# Substitutions in a minibinder against an Amycolatopsis DUF3039 domain-containing protein

Target sequence: MVVLASTYDPPEWRTADGELHLVVERQIWGDEIAVRTVEPCDRMIRVSGADMRRPDAPPCHFCARAAREHYPTVAIASSSGSDRG

Starting binder sequence: SEEEKREFRRVAKESIRRLDRAIERAEDKEDRRVLRRARAYLRFVLEFEDITEEHMRMAAQFVISLFENAKKPSPLLRREKRYHVKNLKKYAQ

Here is the predicted structure of the unmutated complex.
Amino acid sequence: MVVLASTYDPPEWRTADGELHLVVERQIWGDEIAVRTVEPCDRMIRVSGADMRRPDAPPCHFCARAAREHYPTVAIASSSGSDRG
Amino acid sequence: SEEEKREFRRVAKESIRRLDRAIERAEDKEDRRVLRRARAYLRFVLEFEDITEEHMRMAAQFVISLFENAKKPSPLLRREKRYHVKNLKKYAQ
């Protein structure tokens, strides 16, 4: 089995589907890029070119909660989403 | 083929329904994690408007790999593995 994936530890903020999500993994699906989000968001989300150019999207509610509760270093640094591109 | 894509969608939807029930019944946190990830892949691929053969192959390969790589599967997870691997194996080729 061939898996084209990058993992993030700690998770990283990335825009997907118009919202900032806290991402644990990035995968290549042919010509598509997908991200897998933290629990409890628990999504696989396709990342568009527009998403890649929108670092200041509003944060997903579930991902913001997860950051506050489980990833405090990431919540302080990137919960606003202003520093990520 | 369009027939194969329709059959894949049917199989994936049925797998998701079964995974929903298994997630509700699972007592072990690691089992639930595997089941939820498997469900996430199937839900994701069903979101594509035009599912390609590569998408079907990747989704099947990822789900099978999740089950195969589970370290201490409970009896529930082993039964789920048998079911989902059997139904998805032809797409992973």
């Amino acid at each position: 089995m061939v898996v084209l994936a990058s993992t993030y530890d700690p998770p990283e903020w990335r825009t997907a589907d118009g919202e900032l999500h806290l991402v644990v993994e990035r995968q290549i699906w042919g010509d598509e890029i997908a991200v897998r989000t933290v629990e409890p968001c628990d999504r696989m989300i396709r990342v568009s070119g527009a998403d890649m150019r929108r670092p200041d999207a509003p944060p997903c509610h579930f991902c913001a909660r997860a950051a506050r509760e489980h990833y405090p270093t990431v919540a302080i640094a990137s919960s606003s989403g202003s520093d990520r591109g | 083929s369009e027939e194969e894509k329709r059959e894949f969608r049917r199989v994936a939807k049925e797998s998701i329904r079964r995974l929903d029930r298994a997630i509700e019944r699972a007592e072990d946190k690691e089992d639930r994690r595997v089941l939820r990830r498997a469900r996430a892949y199937l839900r994701f691929v069903l979101e594509f408007e035009d599912i390609t053969e590569e998408h079907m192959r990747m989704a099947a390969q990822f789900v099978i790999s999740l089950f195969e790589n589970a370290k201490k599967p409970s009896p529930l997870l082993r039964r789920e593995k048998r079911y989902h691997v059997k139904n998805l194996k032809k797409y992973a080729q």

Every complex described here was modeled and every binding outcome predicted from those models, with nothing measured.

## F to P at position 44

With proline in place of binder F44, predicted affinity fell. The phenylalanine, in helix 2, had rested against target W29, A34, M44, I45 and R46, and the variant could not be placed reliably on the target. Proline lacks the backbone NH that a helix needs for hydrogen bonding, so it probably distorted the helix as well as removing nonpolar surface. The starting design remained the parent.

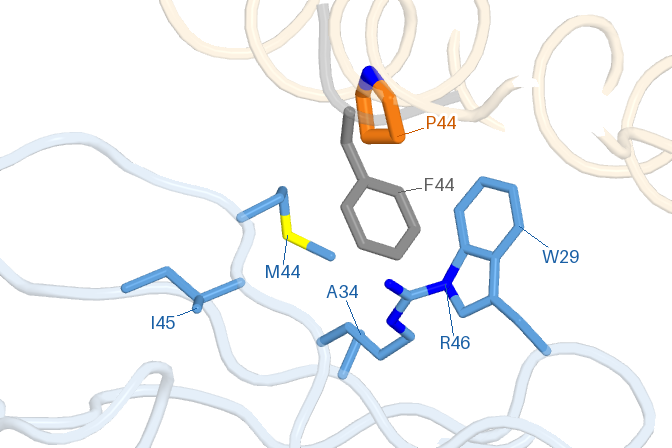
F to P at position 44, overlaid on the parent's pose, with the old side chain gray, the new one orange, and target W29, A34, M44, I45 and R46 blue. Here and below, any dashes link polar atoms that lie close in one sampled model; the text goes by what most predictions agree on, which may be fewer bonds.

## F to L at position 44

Leucine at the same position made a far better predicted binder. It touched the same target residues as phenylalanine had, while binder R37 gained packing and a salt bridge with target D42, and binder A40 met target M44. A smaller, helix-friendly hydrophobic residue may have filled the patch while letting helix 2 settle closer. This variant became the parent.

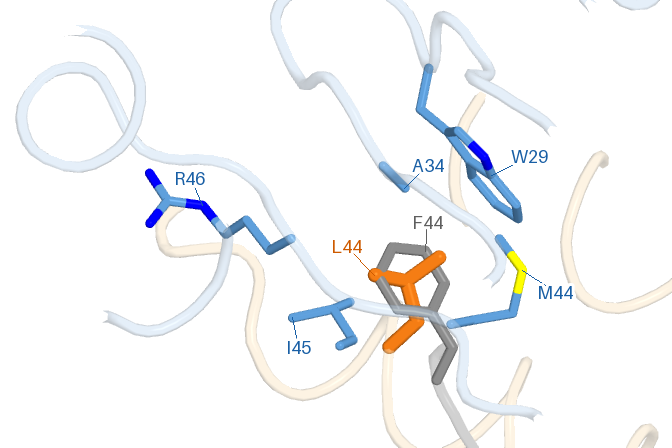
F to L at position 44, with target W29, A34, M44, I45 and R46.

## F to K at position 48

This variant underperformed the parent by a wide margin in silico and was dropped. Binder F48, in the loop after helix 2, had lain against target W29, E32 and R46, and with lysine no dependable binding pose emerged. Lysine could in principle pair with E32, but losing the ring and bringing a positive charge near R46 likely cost more.

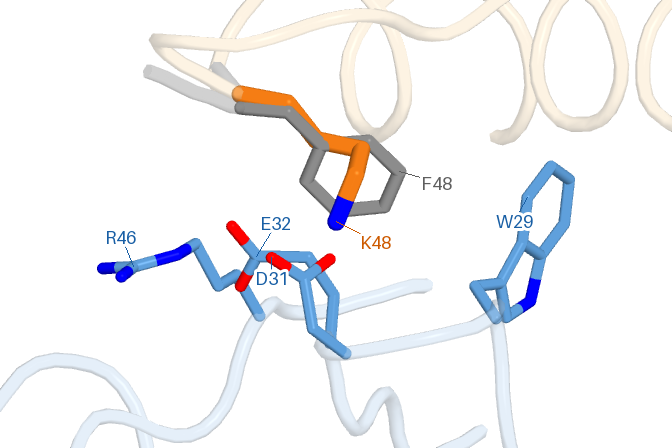
F to K at position 48, overlaid on the parent's pose, with target W29, D31, E32 and R46.

## E to D at position 54 and H to R at position 55

Predicted affinity rose with these two helix 3 substitutions. Binder E54 had only grazed target G30, whereas D54 leaned on target M1. Binder R55 kept the histidine's packing on target W29 and its hydrogen bond to that residue's backbone, then added contacts with target M1 and E32 and a salt bridge to D31. Arginine's reach and charge seemed well suited to this acidic stretch.

Elsewhere, binder V45 met target W29, binder M58 met target M1, and binder E49 formed a backbone hydrogen bond with target E32. Binder R37 lost its salt bridge to target E39 and its packing on D42, and binder A40 drew away from target M44. The shares of the two substitutions in the gain could not be separated here, and both were carried forward.

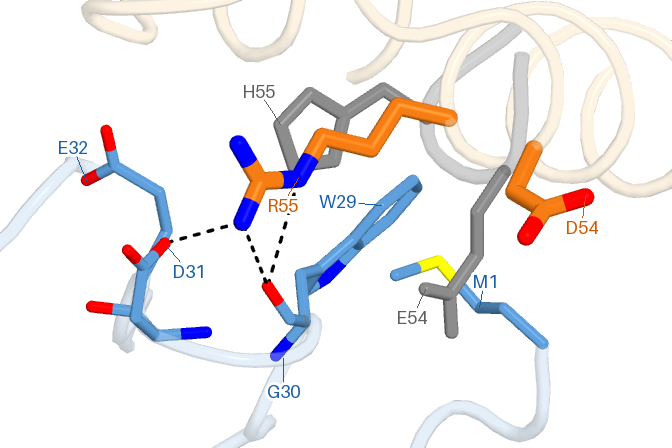
E to D at position 54 and H to R at position 55, with target M1, W29, G30, D31 and E32.

## E to D at position 30

Shortening binder E30 left predicted affinity about the same. Neither acid made a lasting contact with the target from this helix 2 position, and the charge was conserved, which probably explained the indifference. The parent kept E30.

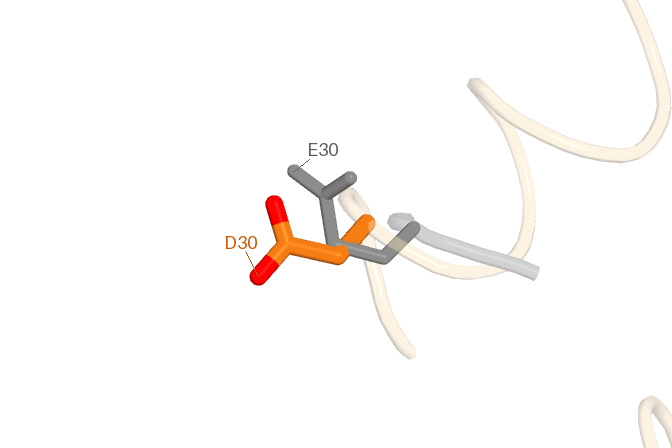
E to D at position 30, with no target residue near enough to be drawn.

## F to K at position 48 alongside D54 and R55

On the updated parent, lysine at 48 again gave a far poorer predicted binder. The phenylalanine had still been nestled against target W29, E32 and R46, and without it the binder's placement became uncertain. The new helix 3 contacts apparently could not make up for this loop residue, so F48 stayed.

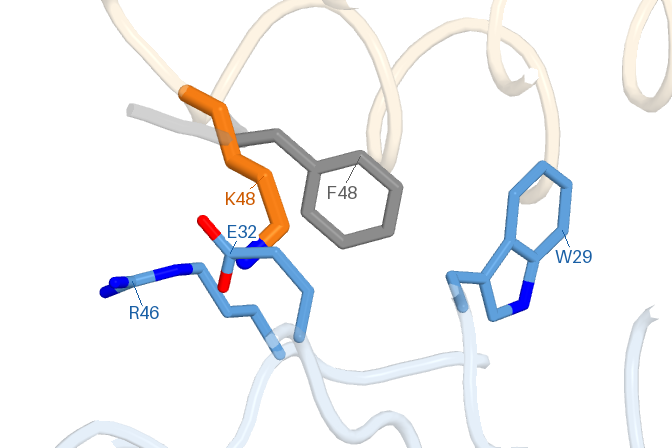
F to K at position 48, overlaid on the parent's pose, with target W29, E32 and R46.

## R to Y at position 37

Predicted affinity fell sharply when tyrosine replaced binder R37 in helix 2. The arginine had sat against target R36, despite their like charges, and formed a salt bridge with target D42. Tyrosine removed the repulsion but offered D42 only packing and a neutral hydrogen bond. Farther along, binder V45 lost target W29, and binder E49 lost both its backbone hydrogen bond with target E32 and its salt bridge with target R46. The charge pair with D42 may have helped align the whole helix, and R37 was retained.

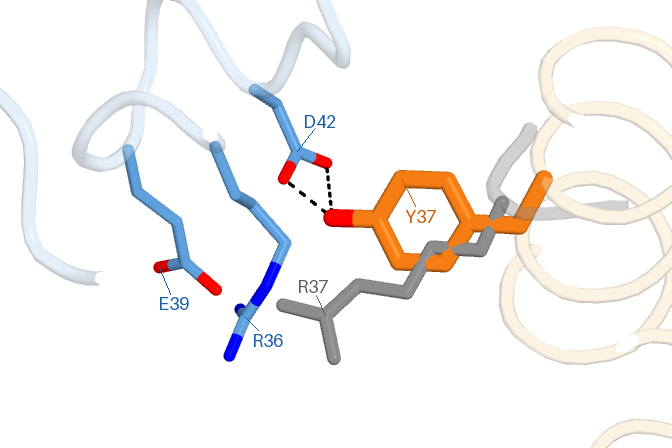
R to Y at position 37, with target R36, E39 and D42.

## L to F at position 44 and F to K at position 48

The double variant greatly underperformed in silico and was discarded. In the parent, binder L44 had covered target W29, A34, M44 and R46, with binder F48 beside it on target W29, E32 and R46. The variant had no trustworthy pose from which to read contacts. Both incoming residues had already proved less favorable separately, and restoring a ring at 44 did not compensate for removing one at 48.

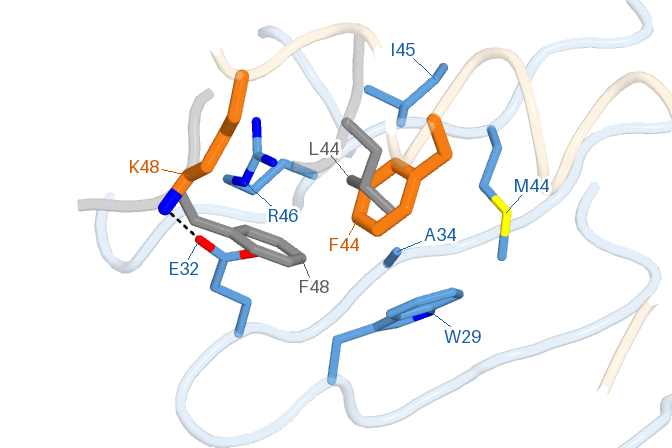
L to F at position 44 and F to K at position 48, with target W29, E32, A34, M44, I45 and R46.

## Y to L at position 41 and V to M at position 45

These helix 2 substitutions produced a much poorer predicted binder, and neither was kept. Binder Y41 had hydrogen-bonded to target Q27 while lying against W29 and M44, and binder V45 had also touched target W29. The modeled variant found no convincing position on the target. Leucine cannot make the tyrosine's hydrogen bond, and methionine might have crowded the tryptophan, but either change or both could have been responsible.

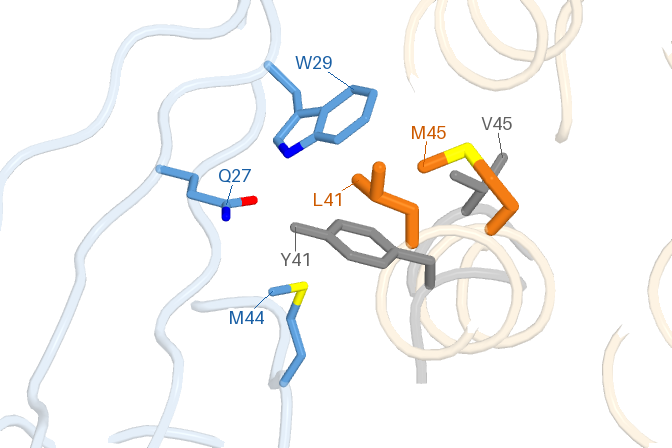
Y to L at position 41 and V to M at position 45, with target Q27, W29 and M44.

## R to N at position 33

With asparagine at this helix 2 position, predicted affinity fell steeply. The salt bridge from binder R33 to target E39 became a hydrogen bond, and binder R55 lost its contact with target E32. Binder R37 picked up a salt bridge to target E39, and binder A40 met target M44, but these gains were not enough. A long, positive side chain at 33 appeared to suit E39 better than a short, neutral one, so the parent was unchanged.

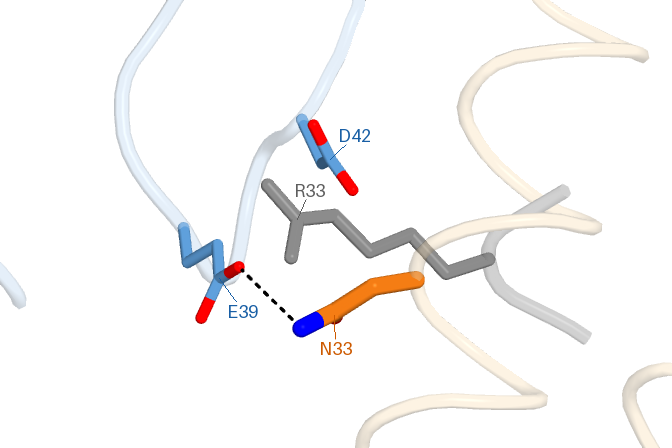
R to N at position 33, with target E39 and D42.

## D to E at position 50

The variant performed about level with the parent in silico. Binder D50, in the loop between helices 2 and 3, only brushed target E32, and the longer glutamate did no more. The substitution was not adopted.

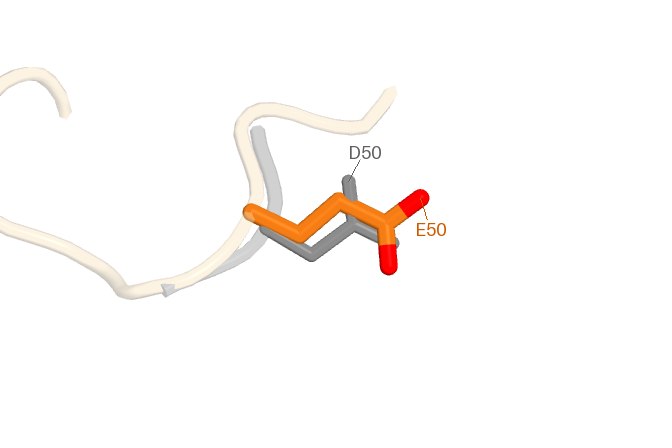
D to E at position 50, with no target residue close enough to be shown.

## R to K at position 36

Predicted affinity hardly moved with lysine in place of binder R36. From helix 2 the arginine had skimmed target P40, C41 and D42, while lysine held no consistent contact. Those glancing contacts seemed to matter little, at least with the positive charge preserved. The parent kept its arginine.

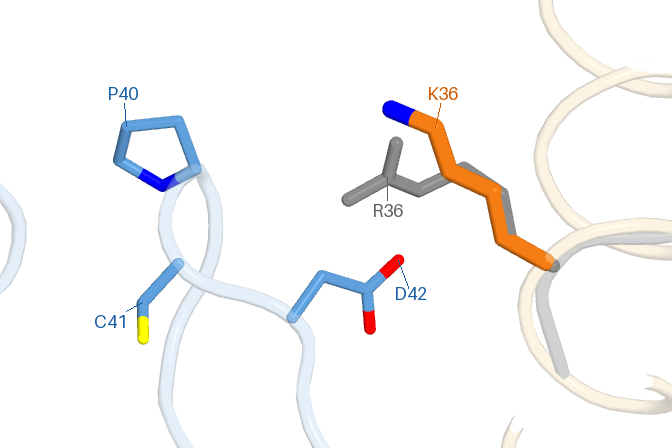
R to K at position 36, with target P40, C41 and D42.

## A to G at position 40

The glycine variant outperformed the parent in silico and replaced it. Both alanine and glycine made only marginal contact with target M44, so the contacts did not explain the gain. Glycine usually destabilizes a helix, and although losing the methyl group might have eased the fit of helix 2, that remained a guess.

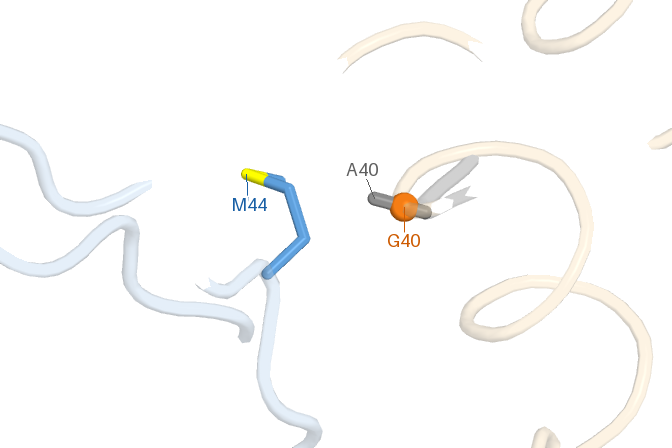
A to G at position 40, with target M44.

## D to L at position 54

Leucine at binder position 54 made a poorer predicted binder. Like aspartate, it rested on target M1, so the contacts offered no clear cause. An acidic residue near the start of helix 3 may have been favorable for the helix dipole or for exposure to water. D54 was retained.

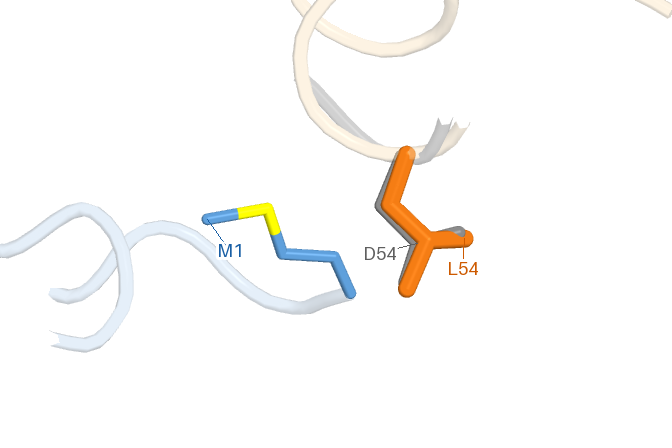
D to L at position 54, with target M1.

## R to A at position 55

Trimming binder R55 to alanine caused a large fall in predicted affinity. The salt bridge to target D31, the hydrogen bond to the W29 backbone and the packing on E32 disappeared, and alanine scarcely reached target M1 or W29. Binder Y41 also lost its hydrogen bond to target Q27, although binder A59 moved onto W29. This suggested that R55, which stayed, was an anchor, though it did not show how much of the earlier paired gain came from replacing histidine.

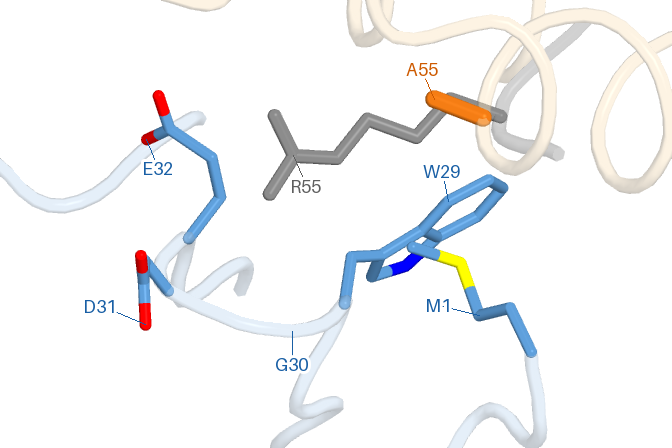
R to A at position 55, with target M1, W29, G30, D31 and E32.

## A to I at position 59

Isoleucine at this helix 3 position gave a comparable predicted binder and was not carried forward. It packed against target W29, which alanine had hardly reached, and binder R36 gained a salt bridge with target D42. However, binder V45 and R55 both lost their packing on W29, so the added bulk seemed to redistribute contacts around the tryptophan without a net benefit.

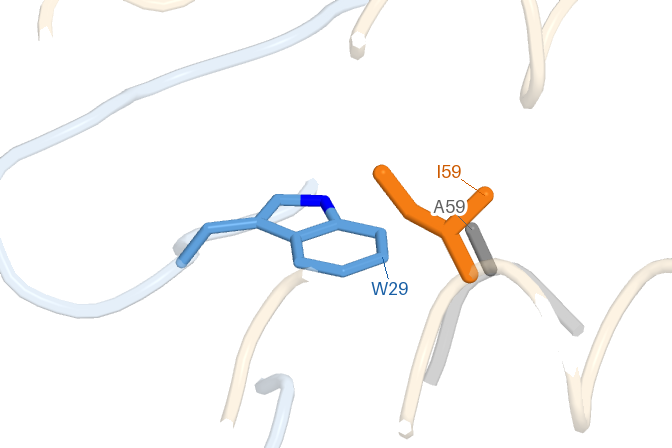
A to I at position 59, with target W29.

## The final design and what the predictions favored

The best design carried A to G at position 40, F to L at position 44, E to D at position 54 and H to R at position 55. It was a far better predicted binder than the starting design, and its interface was modeled with confidence.

Final binder sequence: SEEEKREFRRVAKESIRRLDRAIERAEDKEDRRVLRRARGYLRLVLEFEDITEDRMRMAAQFVISLFENAKKPSPLLRREKRYHVKNLKKYAQ

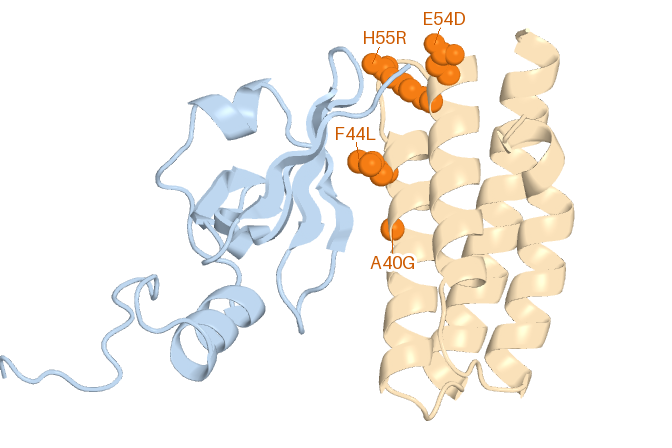
The final complex, with the target pale blue, the binder pale orange, and side chains that differ from the start as orange spheres.

The predictions favored a binder that surrounded target W29, here with Y41, L44, V45, F48, R55, M58 and F62. Leucine suited binder position 44 better than phenylalanine, while position 48 favored its aromatic ring over lysine. Tyrosine at 41, bonding to target Q27, and valine at 45 were supported as a pair.

Around that core, the models favored binder arginines at 33, 37 and 55, facing target E39, D42 and D31 respectively, while binder E49 paired with target R46. Aspartate was preferred to leucine at 54, and glycine to alanine at 40, for less clear reasons. The substitutions tried at 30, 36, 50 and 59 made little difference.

The predictions argued against proline at 44, lysine at 48, and leucine at 41 combined with methionine at 45. They also disfavored each neutral replacement tried for the three salt-bridging arginines, even when it still offered a hydrogen bond.